Researcher: The binder covers a largely helical surface of the target, an EthD domain-containing protein from leotiomyceta. It is a nanobody, numbered sequentially along its chain.

Target: MVYKVMVLAGRKDGITHDYFKSRYEQHMHLMAKLAGDAAPLKHTRWYPKHEGPDDKPVFLAGSPDSMFHDVIAEITCESEEAFGAFVQSLNTDEAKAAIAADEAGFWDRKRQSVVVIGNVEVWEGKEN

Starting nanobody: QVQLVESGGGSVQAGGSLRLSCAASGSTSSLLVMGWFRQAPGKEREGVAALVTALGRAYYADSVKGRFTVSLDNAKNTVYLQMNSLKPEDTALYYCAASKRGSLFYLSEDLYKYWGQGTQVTVSA

This is the structural model for those sequences.
Amino acid sequence: MVYKVMVLAGRKDGITHDYFKSRYEQHMHLMAKLAGDAAPLKHTRWYPKHEGPDDKPVFLAGSPDSMFHDVIAEITCESEEAFGAFVQSLNTDEAKAAIAADEAGFWDRKRQSVVVIGNVEVWEGKEN
Amino acid sequence: QVQLVESGGGSVQAGGSLRLSCAASGSTSSLLVMGWFRQAPGKEREGVAALVTALGRAYYADSVKGRFTVSLDNAKNTVYLQMNSLKPEDTALYYCAASKRGSLFYLSEDLYKYWGQGTQVTVSA
């Protein structure tokens, strides 16, 4: 069974959502390079739409107090063991230093959450 | 809120073994990760090993992989570091650390809010 993890992340003060998105996409290339064979099967990124002079998410319901992240990501690995190997690849001396240096320019680690996705349930359109 | 007390440090000849203990007390049920760091004289403190408590999964620095093992006794809220095949380069002050916040960078010092006082490990050539 595949193993899925959700990542919620946000920008440092003083940068725009678009800059964060640009840097996060570049960061994914670094992550893939460092992980090598331990890279996940899939890394999906949702960037909440932002607009206006305050660079805030476009809410259909809720408020900035309830949603302040610049990206919602899903990591898919072959197994929990494969996810463990991926995380270990990020914690080597070389990887740790490179990732920290890159994140320092855009990523606020204090806003990050990482949670295991247990079940995925899908409501699909009606079949006729 | 969380207090960490290390023990088990000492002096040993190269090739020997030591087992460090770190007893956690206070509001420990919300801890997500516990780890070990070390600082040799004149060097920056570096991550050695970490254990993600919910998963029981351990992560290690390259320099100790295969020689050190981290484990947790949930009943005693105590994390252990078994250090085998010790080298003079392992000489350092060893700190236990813990965090209630998660990240995937478990060997990064900035993750950890709670720290012990440290226990000295000295490995003679």
């Amino acid at each position: 069974m595949v193993y899925k993890v959700m990542v919620l992340a946000g920008r440092k003060d003083g940068i725009t959502h678009d800059y964060f998105k640009s840097r996060y996409e570049q960061h994914m290339h670094l992550m893939a390079k460092l992980a090598g064979d331990a890279a996940p099967l899939k890394h999906t990124r949702w960037y909440p739409k932002h607009e206006g002079p305050d660079d805030k998410p476009v809410f259909l319901a809720g408020s900035p107090d309830s949603m302040f992240h610049d990206v919602i990501a899903e990591i898919t690995c072959e197994s929990e063991e494969a996810f463990g190997a991926f995380v270990q690849s990020l914690n080597t001396d070389e990887a740790k230093a490179a990732i920290a240096a890159d994140e320092a320019g855009f990523w606020d680690r204090k806003r990050q959450s990482v949670v295991v996705i247990g079940n995925v349930e899908v409501w699909e359109g009606k079949e006729n | 809120q969380v207090q960490l007390v290390e023990s088990g440090g000492g002096s040993v000849q190269a090739g020997g073994s030591l087992r460090l203990s770190c007893a956690a007390s206070g509001s420990t049920s919300s801890l997500l990760v516990m780890g070990w760091f070390r600082q040799a004289p004149g060097k920056e403190r570096e991550g050695v090993a970490a254990l993600v408590t919910a998963l029981g999964r351990a992560y290690y620095a390259d320099s100790v992989k295969g020689r050190f093992t981290v484990s947790l006794d949930n009943a005693k809220n105590t994390v252990y570091l078994q250090m085998n095949s010790l080298k003079p380069e392992d000489t350092a002050l060893y700190y236990c650390a813990a965090s209630k916040r998660g990240s995937l960078f478990y060997l990064s010092e900035d993750l950890y809010k709670y720290w012990g006082q440290g226990t000295q490990v000295t490995v003679s050539a």

Modeller: All structures and binding outcomes here are computed, not measured. Initially, the binder's CDR2 lies against target Gly84, Val87 and Gln88, while CDR3 spans target Leu90, Asn91, Lys96, Ile99 and Arg109. Each mutant is built on and compared with the best design so far, the incumbent.

Researcher: Is binder Phe105Leu predicted to strengthen or weaken binding?

Modeller: To strengthen it greatly, making this mutant the incumbent. In CDR3, phenylalanine packs against target Leu90, Ile99 and Arg109; leucine keeps Leu90 and Ile99 but leaves Arg109. A smaller, branched side chain probably fits this hydrophobic patch better.

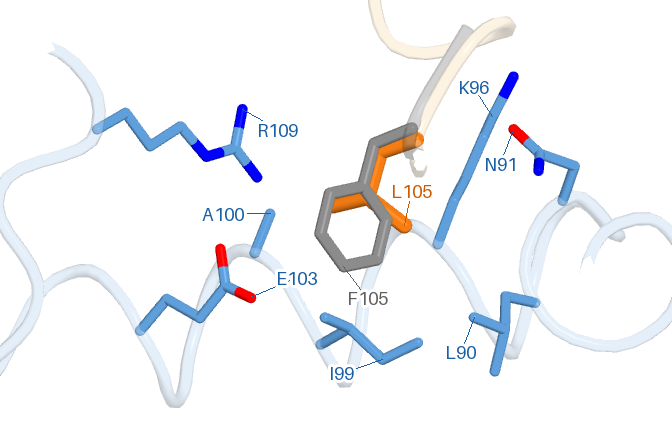
Binder Phe105Leu near target Leu90, Ile99 and Arg109, with the old side chain gray, the new one orange and target residues blue. Only one of the repeated predictions is pictured each time, with dashes for its possible hydrogen bonds; the text counts only contacts that most of the models share.

Researcher: Does Leu32Ile/Lys100Ser strengthen the binder's modelled hold?

Modeller: Yes, predicted binding improves, and both substitutions carry forward. Neither position 32 in CDR1 nor 100 in CDR3 touches the target steadily, before or after, but binder Leu104 gains contact with target Val87. The effect may be indirect, through loop shape, and neither substitution can be credited alone.

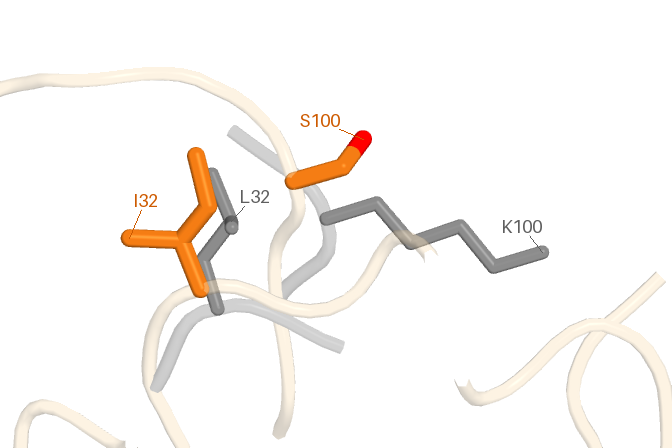
Binder Leu32Ile/Lys100Ser, with no target residue near enough to draw.

Researcher: What is the predicted consequence of Tyr59Gln/Arg101Lys?

Modeller: Decline, and a steep one. At CDR2 position 59, glutamine keeps target Val87 and Gln88 and hydrogen-bonds to the latter's backbone, but loses Gly84. In CDR3, lysine loses arginine's contact with target Lys110. Binder Arg57 gains contact with target Glu80. The blame cannot be divided, and the incumbent stays.

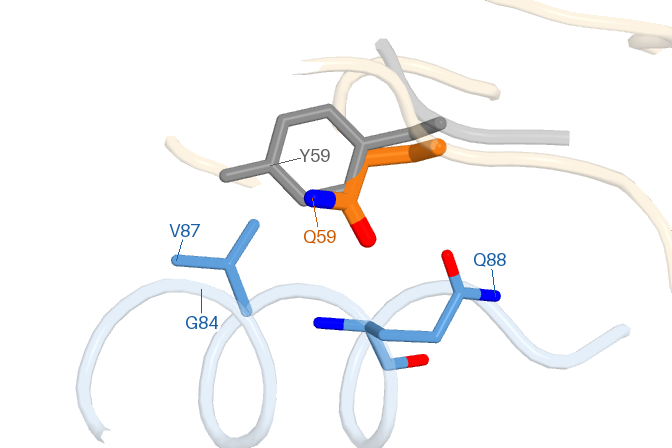
Binder Tyr59Gln beside target Gly84, Val87 and Gln88.

Researcher: Is the binder improved by Leu111Asn?

Modeller: It appears not; predicted binding is about the same, so leucine stays. Either side chain at this CDR3 position only grazes target Arg109, which may be why polarity matters little.

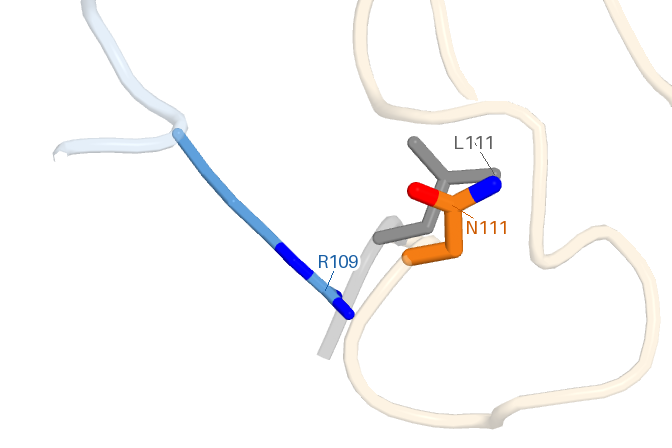
Binder Leu111Asn near target Arg109.

Researcher: Is Arg101Gly expected to strengthen or weaken binding?

Modeller: It is predicted to strengthen it, and becomes the incumbent. Glycine gives up the contact with target Lys110. Binder Ser103 now meets target Arg109, while binder Leu104 leaves target Phe83. Removing a positive charge beside a basic stretch of the target may help, as may a more flexible loop.

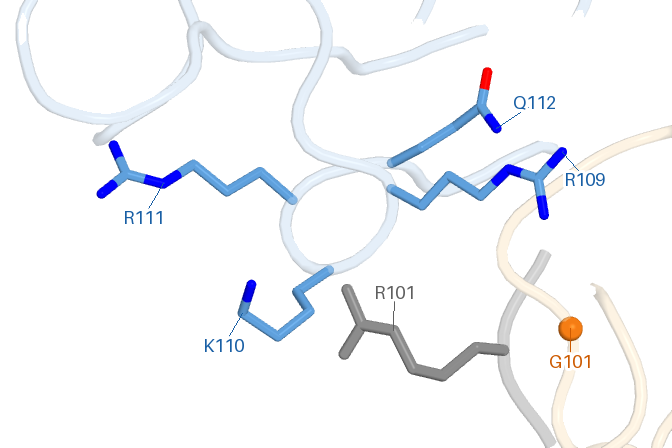
Binder Arg101Gly near target Arg109, Lys110, Arg111 and Gln112.

Researcher: Does Leu55Phe/Asp110Tyr tighten the predicted grip?

Modeller: No, predicted binding gets much weaker. In CDR2, Leu55 packs against target Val116, whereas phenylalanine only brushes it and Glu80. In CDR3, tyrosine replaces Asp110's salt bridge to target Arg109 with simple packing. Binder Leu104 regains target Phe83, but binder Ser103 and Leu105 lose target Arg109 and Lys96, respectively. Either substitution could be responsible, and neither is kept.

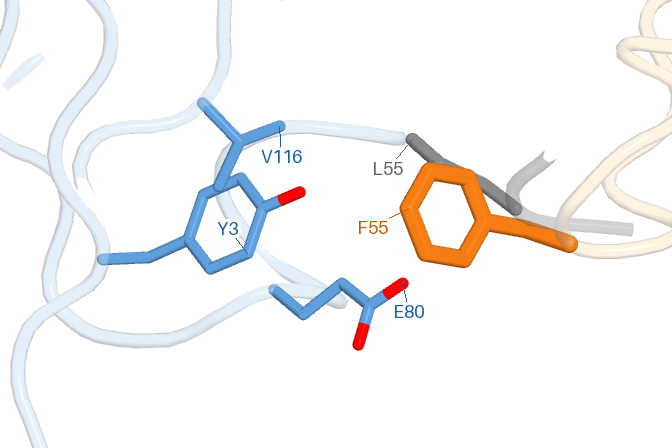
Binder Leu55Phe near target Tyr3, Glu80 and Val116.

Researcher: Give me a verdict on the computed effect of Tyr106Phe.

Modeller: Decline. Both residues at this CDR3 position pack against target Val87 and hydrogen-bond through their backbone to target Asn91. The tyrosine hydroxyl seems to matter, though the contacts do not show why.

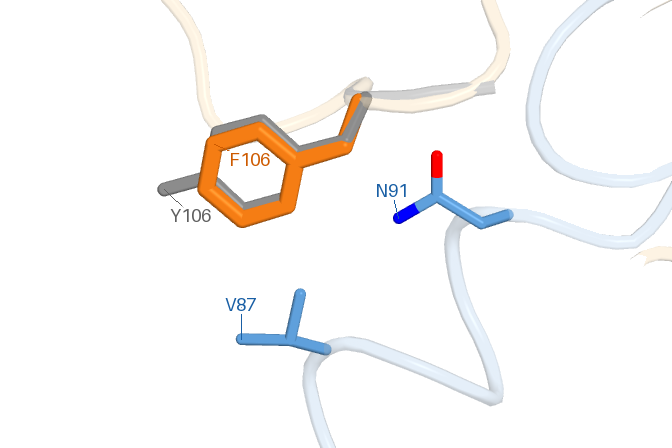
Binder Tyr106Phe beside target Val87 and Asn91.

Researcher: Is the design improved by Tyr106Trp?

Modeller: Apparently not; predicted binding worsens sharply. Tryptophan keeps the same contacts, but binder Leu55 loses target Val116 and binder Leu104 loses target Val87. The larger ring may shift how the nanobody sits.

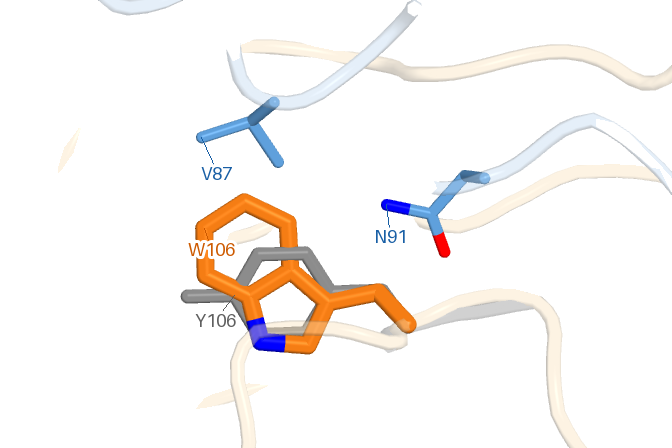
Binder Tyr106Trp beside target Val87 and Asn91.

Researcher: Is Tyr106Arg predicted to strengthen or weaken binding?

Modeller: To weaken it greatly. The mutant has no reliable placement on the target, so its contacts cannot be read. A flexible, charged side chain is plausibly a poor replacement for a ring resting on target Val87.

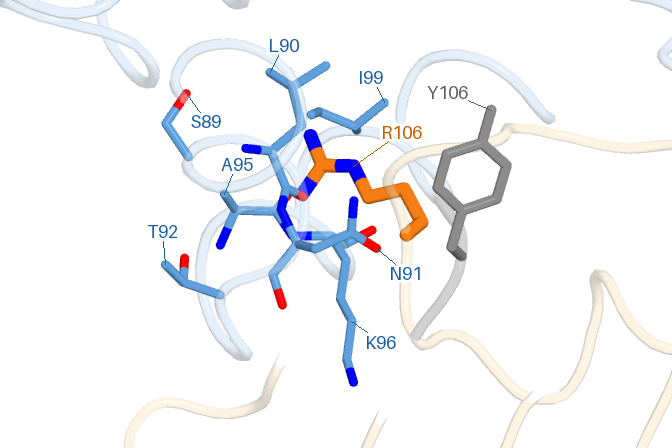
Binder Tyr106Arg laid onto the incumbent's pose, near target Leu90, Asn91 and Lys96.

Researcher: Does Leu105Phe strengthen the modelled hold?

Modeller: No, predicted binding gets far weaker. In the incumbent, Leu105 touches target Leu90, Lys96, Ile99 and Ala100. Phenylalanine trades Lys96 and Ala100 for Met31 and Arg109. Binder Leu104 regains target Phe83, while binder Leu55 loses target Val116. Leucine thus wins in both backgrounds, probably through shape, and stays.

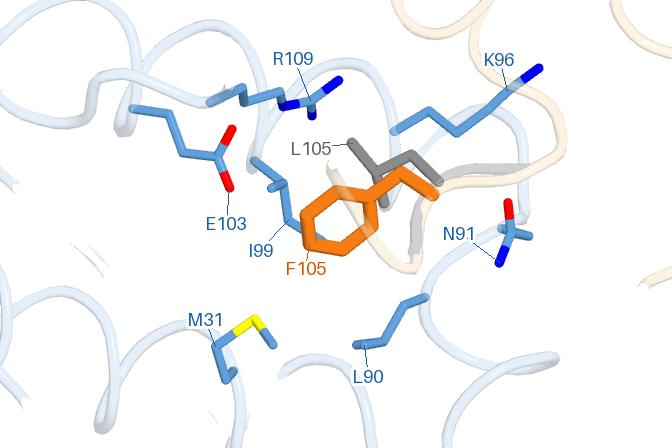
Binder Leu105Phe among target Met31, Leu90, Lys96, Ile99 and Arg109.

Researcher: What is predicted for Ser108Glu/Leu111Gln?

Modeller: Decline. Ser108 in CDR3 only skims target Asn91 and Lys96. Glutamate forms a salt bridge with target Arg109, but binder Asp110 loses its own, suggesting competition for one partner. Position 111 still just grazes Arg109. The substitutions' effects cannot be separated, and both are dropped.

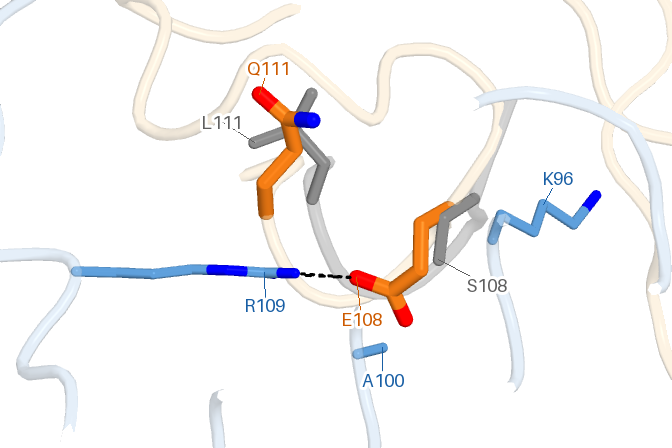
Binder Ser108Glu/Leu111Gln near target Lys96, Ala100 and Arg109.

Researcher: Is the binder improved by Tyr59Val?

Modeller: It appears not; predicted binding hardly changes, and tyrosine stays. Valine keeps target Val87 and Gln88 but loses Gly84, while binder Leu55 and Leu104 lose target Val116 and Val87, respectively. These losses seem tolerable, so they alone probably do not explain the declines of other mutants that share them.

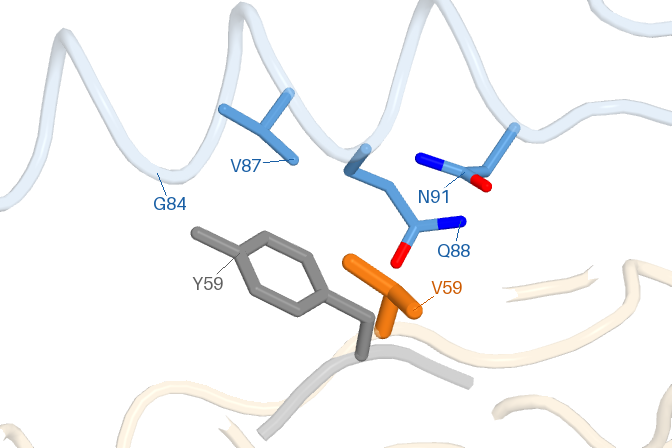
Binder Tyr59Val near target Gly84, Val87, Gln88 and Asn91.

Researcher: Is Leu107Asn expected to strengthen or weaken binding?

Modeller: It is predicted to weaken it greatly. This CDR3 position keeps its backbone hydrogen bonds to target Asn91 and Lys96 but no longer packs against Asn91. Binder Leu55 and Leu104 again lose their Val116 and Val87 contacts. Leucine's nonpolar bulk may shield the hydrogen bonds or steady the loop.

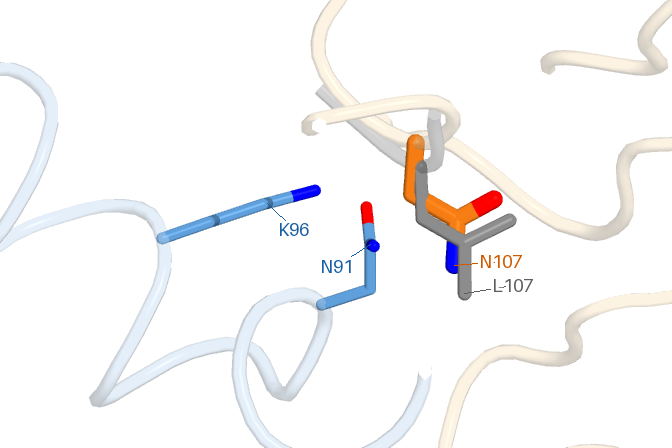
Binder Leu107Asn beside target Asn91 and Lys96.

Researcher: Does Tyr106Thr strengthen the predicted hold?

Modeller: No, modelled binding gets much weaker. The backbone bond to target Asn91 survives, but threonine does not reach target Val87. Binder Leu104 gains target Leu90, and binder Ser103 loses target Arg109. Since phenylalanine also falls short, the position seems to need both tyrosine's ring and its hydroxyl.

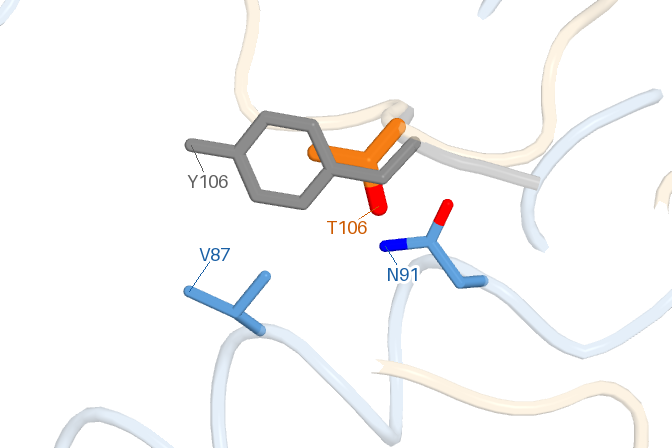
Binder Tyr106Thr near target Val87 and Asn91.

Researcher: And a verdict on the computed effect of Leu104Asn/Leu107His?

Modeller: Decline, a large one. In the incumbent's CDR3, Leu104 packs against target Val87 and Val114, Leu107 packs against target Asn91, and both backbones bond to Asn91. The mutant cannot be placed with confidence. Making both side chains polar probably undermines that packing, though their separate shares are unknown.

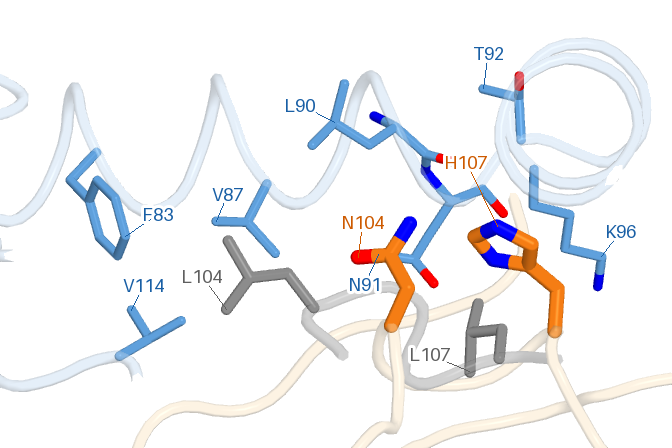
Binder Leu104Asn/Leu107His laid onto the incumbent's pose, near target Val87, Asn91, Lys96 and Val114.

Researcher: Which design is best overall?

Modeller: The one carrying Leu32Ile/Lys100Ser/Arg101Gly/Phe105Leu. It is predicted to bind far better than the starting nanobody, with a confidently modelled interface.

Final nanobody: QVQLVESGGGSVQAGGSLRLSCAASGSTSSLIVMGWFRQAPGKEREGVAALVTALGRAYYADSVKGRFTVSLDNAKNTVYLQMNSLKPEDTALYYCAASSGGSLLYLSEDLYKYWGQGTQVTVSA

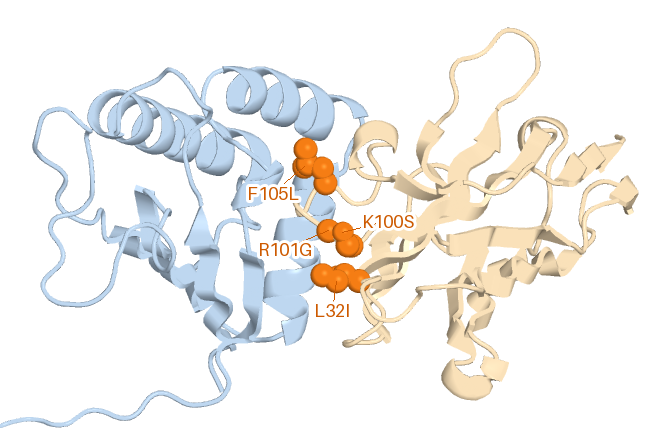
The whole final complex, with the target pale blue, the binder pale orange and side chains that differ from the start as orange spheres.

Researcher: What does this target want from a binder?

Modeller: The predictions favor an interface carried by binder positions 104 to 107, whose backbone hydrogen-bonds to target Asn91 and Lys96. They favor leucine at 105 against target Leu90 and Ile99, tyrosine at 106 against target Val87, and leucine at 107 against target Asn91. Leucine at 104 and aspartate at 110, which pairs with target Arg109, look worth keeping, although each is changed only alongside another substitution.

Near the target's basic stretch, glycine is preferred to arginine at binder position 101. Binder position 59 tolerates valine, and 111 tolerates asparagine. The predictions argue against phenylalanine at 105, any of the tested replacements for Tyr106, polar replacements for the flanking leucines and, more tentatively, a second acidic side chain competing for target Arg109.